# Fitting a nanobody to an acidic surface of TsgA13

A surface rich in aspartate and glutamate poses a chemical problem: carboxylates hold water tightly, and a binder that covers them must compensate for the water it displaces. The site considered here mixes such groups with aromatic and aliphatic side chains. It belongs to TsgA13, a putative ABC transporter glucose-binding protein from Haloferax volcanii.

Target sequence: TGGDTGDTDDTEASETTASEGTTSGTTTGDVETTDGGGPSEGETVNAAWVYISEIGDLGWSWAHDQARQAVDEQYDWLETEYTEAVAPSDSERVFEQYAQGDVDVIFGTTFGYQDPMYAVAEDYPDTVFEHATGYRTRENMGRYMGRIYEPRYLAGQATGMVTENNTIGYVAAFPIPEVVRSINAMALGARSVNPEATFKVRWVNAWFDPPTAREAANALIDEGCDVIAQEQDSPAAVRAASDAGVWTSGYNAPMGQFGGENYLISPIWDWTEFYGPTLESLHEGSWEADAFWGGMETGVPMLDEWGPNVSQEVKDQVAATEEQILNDELDVWAGSAFEGESDEFLFQEMSSFVEGVEGEVPS

Starting nanobody: EVQLVESGGGLVQPGGSLRLSCAASGFTFSSYGMYWVRQAPGKGLEWVSEISSGGSLTKYPDSVKGRFTISRDNAKNTLYLQMNSLRPEDTAVYYCARGSRYYSWGSGTFDYRGQGTLVTVSS

Structure prediction before any mutation:
């Protein structure tokens, strides 16, 4: 996930996030009814987003801001604002500035905001805080993330079906559970349809570093990978694969324009499916701090559109498997070393590769 | 192949209700925003409703707001339109339509539609 650095091993009480009396400035007003869906008249919710990077990068921050724009248009009772390119070391100040003003809810969109937000939330109990990718909560501070490994598994099936060399490259960010989880899911997907498929991983050690990501993609291609997947906050690896005539799967945002004739499909985010319900609950006065961990059934993690040269056979296979995921009939981890592991383990503690991924996760 | 198959149309008296369904196949339904559009006799296509890929956001023109409700069931690949308080001017062929992948919410663009289902509201 883009913009997320330094994932932690610590898991605290996120699953016990029942909110006590948390209020925004609008919690007792007119609440939206369930009988026809109109917004409540005369009531305003003020919401702010804090982003680690620029919103124009087609990466993690872009995906969150697309959702901010969508909810801003959807709800006439909602006012939105944002601050982009906020380093974690500056974030406490930004959160405090919003909390001192008229902002009812603050969304912090990267892991590095956890401790700053956690501290500010204690000082401003009447303000609501929501933290993407984190593991800490307060009565007025929830957390949220999506099970991107579900569409990763599906994209993995596509890679397994199209590879001729049985060697798939993965341009990865950091060797943290979030990224290891994605690599493993993609490998399990590929091997579910092609037991001969193997993955080679190169670590960029950054979420955003287009030159290094391009170099890693090219190195993987030189090693014989005929499919390139990536977990970066830019399309650089996808473009490198396209330039080399190699199948490619992106991340975060639709990347068909960068993958061209060799584009497969990408795991992407639709954060409107989290922000919409969350903002409605604030407007209605029913919001409670929670640990959102949504899969494809929520629409938050999803797949984008297939590339122009992907066969119907690939599309049919992936669609059949997606149906199983949506119907809760497929455990992505079944048959692997991680079968039966808790959501907490999957979120925080996965640190080794499944069969078919070359090498070991760097310590 | 992308297929969108509408059903549930029919003849109804003013003030009545109908529920339209659209069965989707040939694509990853949960990855697309969806629309209902309609075409009255002798007129062009008119946007009736929009729903986000996961179903959390919906949008309606003033002409149907409060009377029509769009919904979806991603596990069953089905889109719905509940139409209440129907009026003679709602008479039209109703089409299920798939939003374009590179759309922004509210862009109004779609790339496929079904064959449609006829709704006639007659006194």
């Amino acid at each position: 996930t883009g913009g997320d650095t330094g994932d932690t091993d610590d898991t605290e009480a996120s699953e016990t996030t029942a909110s006590e009396g948390t209020t925004s400035g609008t919690t007792t007003g007119d609440v939206e009814t369930t009988d026809g869906g109109g917004p409540s008249e005369g009531e305003t919710v003020n919401a702010a987003w804090v982003y680690i990077s620029e919103i124009g990068d087609l990466g993690w921050s872009w995906a969150h801001d697309q959702a901010r724009q969508a909810v801003d248009e959807q709800y006439d009772w909602l006012e939105t604002e944002y601050t982009e390119a906020v380093a974690p070391s500056d974030s406490e100040r930004v959160f405090e500035q919003y909390a001192q003003g008229d902002v009812d809810v603050i969304f912090g969109t990267t892991f590095g905001y956890q401790d700053p937000m956690y501290a500010v939330a204690e000082d401003y109990p009447d303000t609501v805080f929501e933290h993407a990718t984190g593991y800490r909560t307060r009565e007025n501070m929830g957390r949220y993330m999506g099970r991107i490994y579900e569409p990763r598994y599906l994209a993995g099936q596509a890679t397994g079906m199209v590879t001729e060399n049985n060697t798939i490259g993965y341009v990865a960010a950091f060797p943290i559970p979030e990224v290891v989880r994605s690599i493993n899911a993609m490998a399990l997907g590929a091997r579910s349809v092609n037991p001969e498929a193997t993955f080679k991983v190169r670590w960029v050690n950054a979420w955003f570093d287009p030159p290094t990501a391009r170099e890693a993609a090219n190195a993987l291609i030189d090693e014989g990978c005929d499919v390139i997947a990536q977990e970066q906050d830019s399309p650089a690896a996808v473009r490198a694969a396209s330039d080399a005539g190699v199948w490619t799967s992106g991340y975060n945002a639709p990347m068909g324009q960068f993958g061209g004739e060799n584009y497969l499909i990408s795991p992407i985010w639709d954060w409107t499916e989290f922000y919409g319900p969350t903002l409605e609950s604030l407007h209605e006065g029913s919001w409670e701090a929670d640990a959102f961990w949504g899969g494809m059934e929520t629409g938050v993690p999803m797949l984008d559109e297939w590339g122009p040269n992907v066969s119907q056979e690939v599309k049919d296979q992936v669609a059949a498997t997606e149906e199983q995921i949506l119907n809760d009939e497929l455990d992505v981890w079944a048959g692997s070393a991680f079968e039966g592991e808790s959501d907490e383990f999957l979120f925080q503690e996965m640190s080794s590769f499944v069969e078919g991924v070359e090498g070991e996760v760097p310590s | 192949e992308v297929q969108l198959v509408e059903s549930g149309g029919g003849l109804v008296q003013p003030g009545g209700s109908l529920r339209l369904s659209c069965a989707a196949s040939g694509f990853t339904f949960s990855s697309y925003g969806m629309y209902w559009v309609r075409q009255a006799p002798g007129k062009g296509l008119e946007w009736v409703s929009e729903i986000s890929s996961g179903g959390s956001l919906t949008k309606y023109p003033d002409s149907v707001k409060g009377r029509f409700t769009i919904s979806r069931d991603n596990a069953k690949n089905t889109l719905y339109l509940q139409m209440n308080s129907l009026r003679p001017e709602d008479t039209a062929v109703y089409y299920c339509a798939r939003g374009s992948r590179y759309y922004s919410w509210g862009s109004g663009t779609f790339d496929y539609r079904g064959q449609g289902t006829l709704v006639t509201v007659s006194s």

Every structure and outcome here comes from computation, and no affinity has been measured. Residues are numbered sequentially along each chain, without an antibody numbering scheme. Mutations are always in the nanobody, whose binding loops are CDR1, CDR2 and CDR3. Each design is made from the current lead, initially the starting nanobody, which the model cannot place reliably on the target.

## The binding loops

The first design combines S31W in CDR1, G54L in CDR2, and W105Q and D111Y in CDR3, none of which has a defined contact to replace. It ranks as poorly as the start. There is still no dependable placement to interpret, and the mutations are dropped.

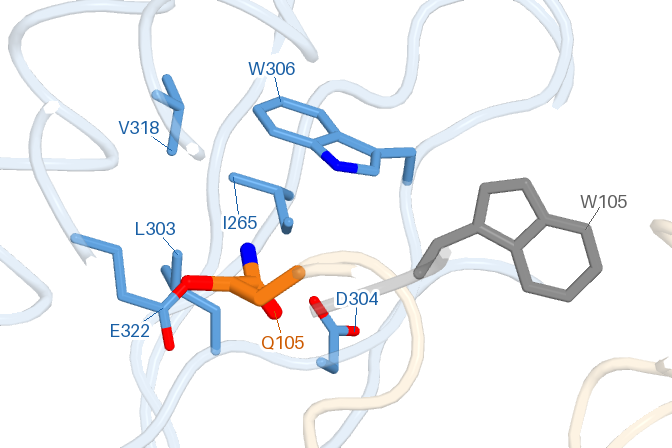
W105Q, with the old binder overlaid on the new pose near target Leu303, Asp304 and Trp306, shows the old side chain in gray, the new in orange and target residues in blue. Only one of the repeated predictions is pictured each time, with dashes for its possible hydrogen bonds; some don't hold up in repeat predictions, and the text doesn't count them.

The next design alters the same unplaced loops with S31Y, S52H, K59S and W105H. It is no more likely to bind, by the model. Its position is also uncertain, so the start remains the current lead.

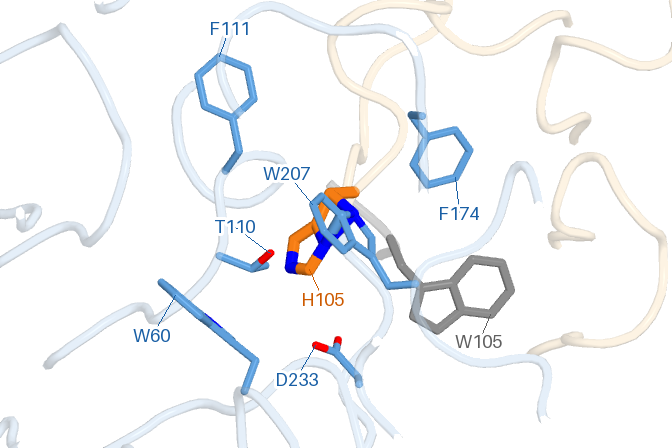
W105H is shown with the old binder overlaid on the new pose, near target Trp60, Phe111 and Trp207.

Another design pairs S30R and S31N in CDR1 with R101T and S104K in CDR3, again with no known contacts beforehand. It scores far above the start and becomes the current lead. Arg30 forms a salt bridge with target Glu322 and a hydrogen bond to the backbone of target Leu303. Asn31 grazes target Met302 through Glu305, while Thr101 and Lys104 make no lasting contact. Arginine's positive charge plausibly anchors CDR1 on this acidic surface, though the mutations share the credit.

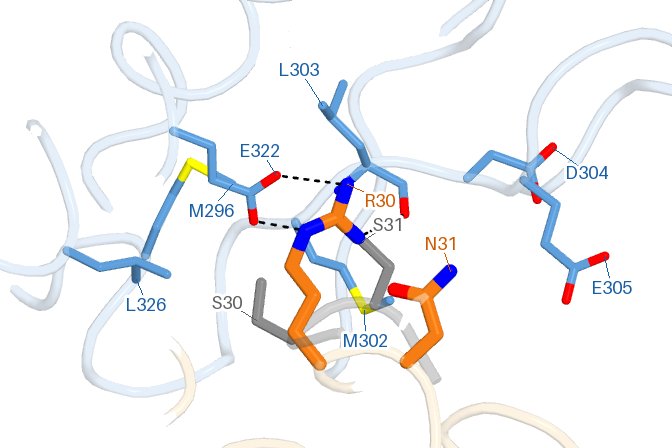
S30R and S31N appear beside target Met302, Leu303 and Glu322.

## The acidic patches around target Glu273 and Asp304

N31S, G33Y and S53T come next. In the current lead, Asn31 has only its glancing contacts, Gly33 has no steady partner, and Ser53 hydrogen-bonds to target Glu273 through both side chain and backbone. Predicted binding is far weaker, and the design is discarded. It has no reliable pose, so contacts cannot identify the cause.

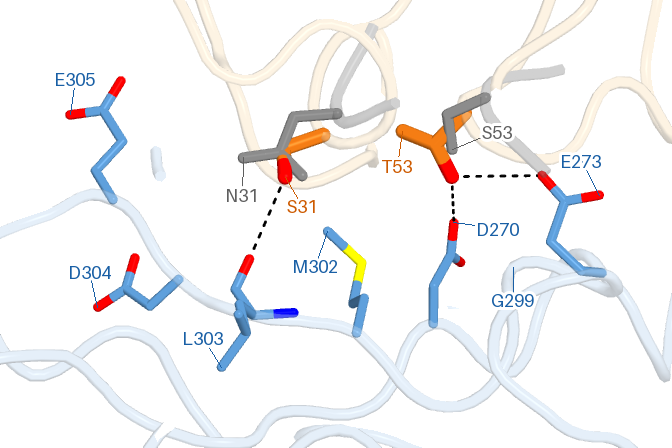
N31S and S53T are drawn with target Asp270, Glu273 and Leu303.

N31S is then paired with Y102W in CDR3, where Tyr102 rests against target Pro254 and Glu305 and hydrogen-bonds to target Asp304. This design ranks far lower and is not kept. The model can no longer place it. Losing the tyrosine hydroxyl may matter in this particular pose, but the two mutations are not separated.

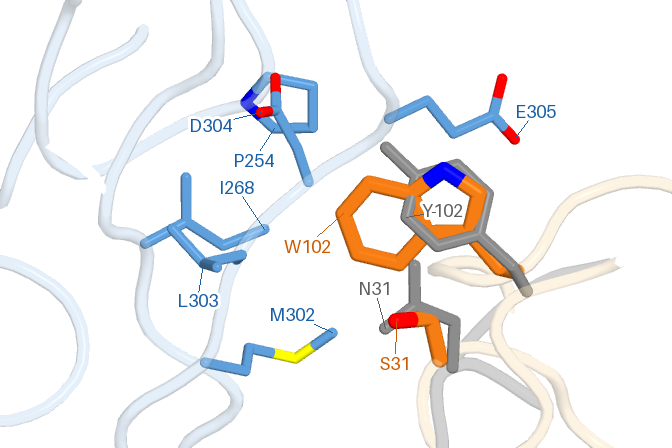
Y102W and N31S are shown near target Pro254, Asp304 and Glu305.

The following design carries R30L, T58L, K59T and G106Q. Arg30 holds the salt bridge to target Glu322, Thr58 has no steady contact, and Lys59 and Gly106 brush target Gln74. It scores far below the current lead, which stands. No dependable pose remains. Leucine cannot form a salt bridge, a plausible cause, although the other mutations may contribute.

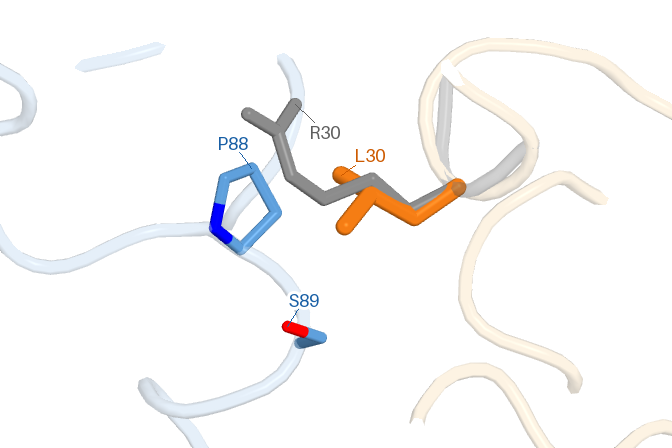
R30L is shown with the old binder overlaid on the new pose, near target Pro88 and Ser89.

N31S, G33H and S53T revisit the lightly engaged Asn31, the noncontacting Gly33, and Ser53 at target Glu273. The ranking is about unchanged, and the current lead stays. In a shifted pose, Thr53 hydrogen-bonds to target Asp270 as well as Glu273, Ser31 grazes target Met302, and His33 finds no steady partner. Binder Leu57 moves from target Gly276 and Pro277 to Tyr75, so gains and losses may cancel.

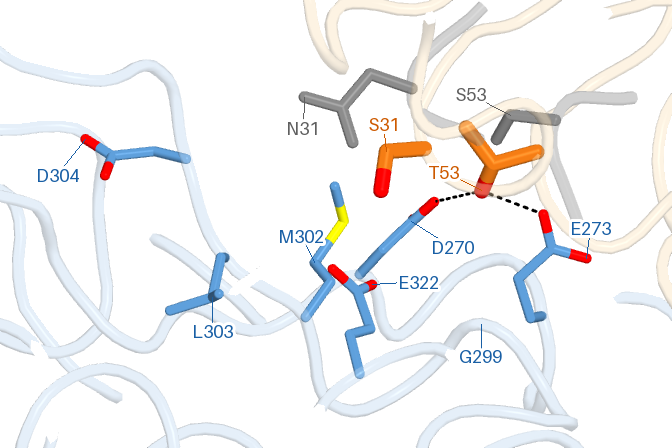
S53T and N31S appear with target Asp270, Glu273 and Met302.

The same three residues, with the same starting contacts, next receive N31S, G33W and S53T. This design is far less likely to bind, by the model, and is set aside without a reliable pose. Only position 33 distinguishes the tyrosine, histidine and tryptophan versions. The larger rings probably crowd the nanobody's own loops, whereas histidine fits.

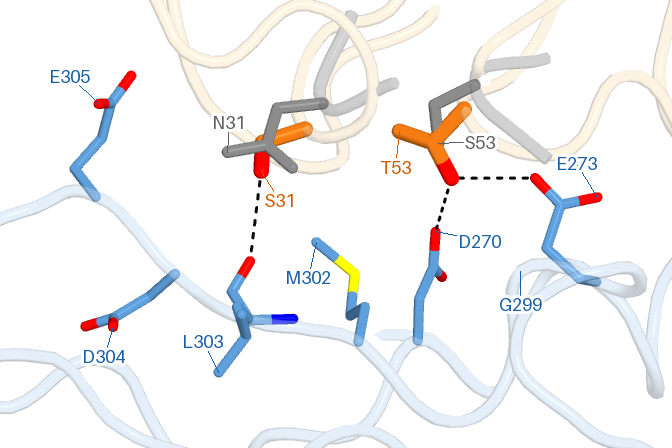
S53T and N31S are drawn near target Asp270, Glu273 and Asp304.

N31S and S53T now accompany G33R, the framework mutation K65E, and K104Q, these three replacing residues with no steady target contact. The design ranks higher and becomes the current lead. The pose shifts: Ser31 hydrogen-bonds to the backbone of target Leu303, Thr53 to target Asp270 and Glu273, and binder Ser56 to the backbone of target Thr272. Gln104 skims target Gln66. Arg33 and Glu65 have no steady partners, so contacts do not explain any part they play. Size alone evidently does not limit position 33, where flexible arginine may fit as a large rigid ring cannot.

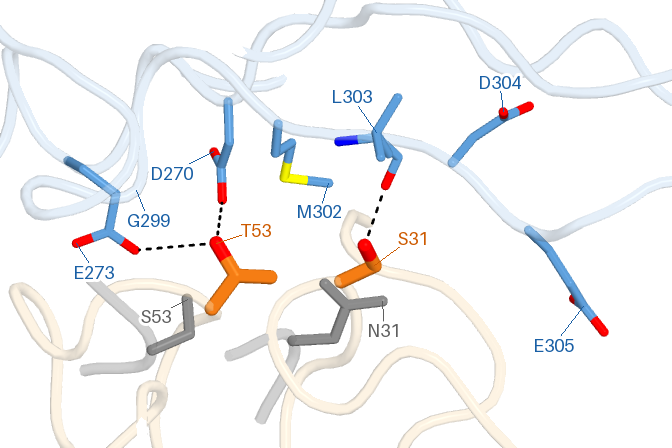
S53T and N31S are shown beside target Asp270, Glu273 and Leu303.

## Packing near target Trp306 and Trp269

T28I in CDR1 comes with P61A in the framework and T109D in CDR3. Thr28 lightly touches target Trp306, and the other two residues make no consistent contact. Predicted binding is far stronger, making this the current lead. Ile28 packs against target Glu305 and Trp306, and its backbone hydrogen-bonds to that glutamate. Binder Tyr102 gains packing on target Trp269, while Arg30 loses its packing on target Glu322 but keeps the salt bridge. Since Ala61 and Asp109 stay unengaged, hydrophobic contact at position 28 is the likeliest explanation, though it is not isolated.

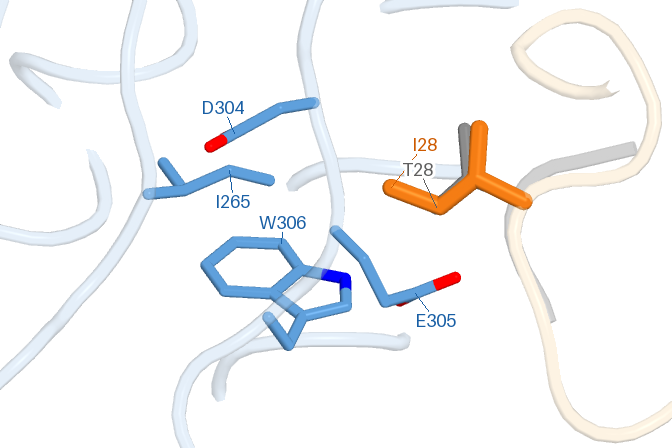
T28I is drawn with target Ile265, Glu305 and Trp306.

Within CDR3, R98K, S100K and Y102W are combined. Arg98 grazes target Glu305, and Ser100 has no steady partner. Tyr102 now lies against target Trp62, Pro254, Ile268, Trp269, Asp270 and Met302, hydrogen-bonding to the Trp269 backbone. The design scores about level with the current lead and is not adopted. Neither lysine engages the target. Trp102 lacks the hydrogen bond but contacts target Trp62, Gln66, Asp270 and Met302, suggesting that either aromatic ring can serve in this setting.

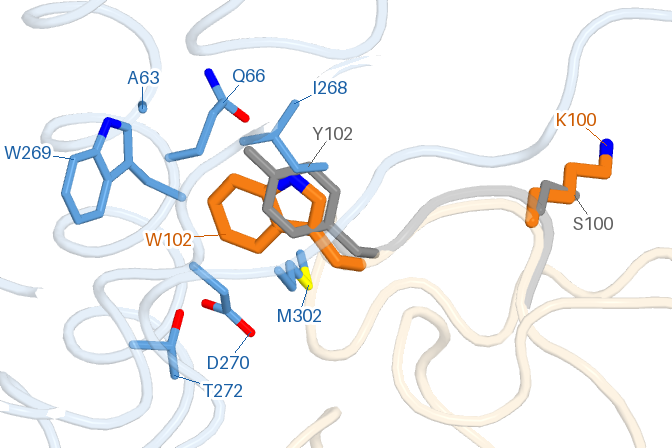
Y102W and S100K appear near target Gln66, Trp269, Asp270 and Met302.

## The helical face around target Gln74

L57Q alone changes a CDR2 leucine that nestles among target Ala70, Gln74, Tyr75 and Thr272. It is predicted to destabilize the complex greatly, and leucine stays. The nanobody loses its reliable placement, probably because a polar amide is costly to bury where leucine supplies nonpolar packing.

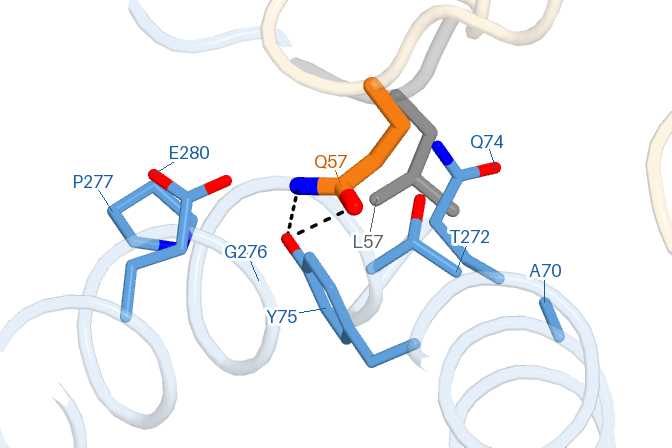
L57Q is shown among target Ala70, Gln74, Tyr75 and Thr272.

G106K, also alone, replaces a CDR3 glycine that just reaches target Glu73. The design ranks far lower and is dropped. Lys106 finds no steady partner despite the acidic surroundings. Binder Thr53 loses its hydrogen bonds to target Glu273, although Gly55 gains one, and Arg30's contacts rearrange. Glycine may permit a loop shape or close approach that a long side chain prevents.

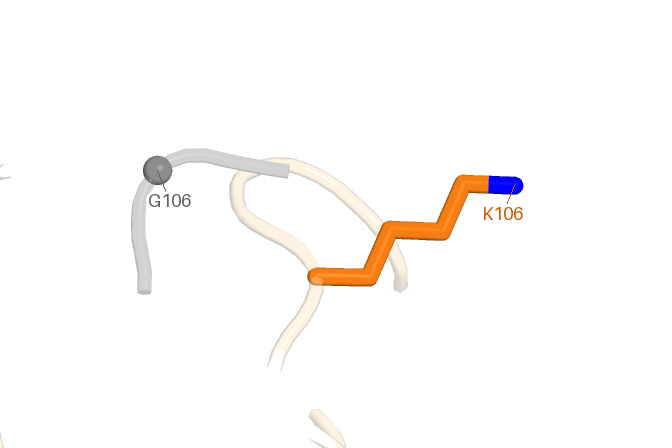
G106K is shown with the old binder overlaid on the new pose and no target residue near enough to draw.

## The loop at target Glu305 and Trp306

I28T and D109E replace the isoleucine lying against target Glu305 and Trp306 and an aspartate with no steady contact. Predicted binding is much weaker, so neither is kept. Neither new residue engages the target, and binder Leu57 and Tyr102 lose some packing. This supports the inference that position 28 benefits from a hydrophobic side chain, although D109E may contribute.

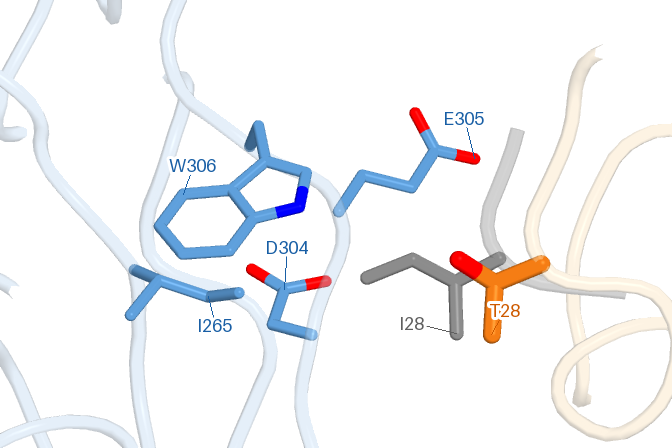
I28T is drawn beside target Asp304, Glu305 and Trp306.

## The whole interface

The best design is the one that introduces T28I, P61A and T109D. It also carries S30R, G33R, S53T, K65E, R101T and S104Q relative to the start, which it far outranks, and its interface is confidently predicted.

Best sequence: EVQLVESGGGLVQPGGSLRLSCAASGFIFRSYRMYWVRQAPGKGLEWVSEISTGGSLTKYADSVEGRFTISRDNAKNTLYLQMNSLRPEDTAVYYCARGSTYYQWGSGDFDYRGQGTLVTVSS

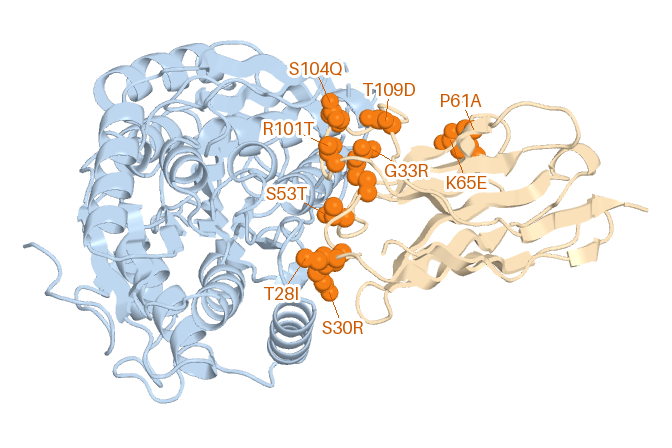
The whole complex shows the target in pale blue and the binder in pale orange, with side chains that differ from the start as orange spheres.

The predictions favor a binder that gives the target's carboxylates polar partners and packs closely beside them. In CDR1, that means hydrophobic Ile28 against target Trp306, positive Arg30 at target Glu322, and hydrogen bonds from Ser31 and Tyr32 to target Leu303 and Glu305, respectively. In CDR2, the small hydroxyl residues Ser52, Thr53 and Ser56 surround target Glu273, nonpolar Leu57 meets target Ala70 and Tyr75, and Lys59 pairs with target Glu73. CDR3 supplies aromatic rings: Tyr102 near target Trp269, Tyr103 against target Trp62, and Trp105 along target Ala70 and Gln74.

The predictions disfavor tyrosine or tryptophan at binder position 33, glutamine at 57 and lysine at 106, and, less certainly, giving up Ile28 or Arg30. Even on this acidic target, added positive charge is no guarantee of stronger predicted binding.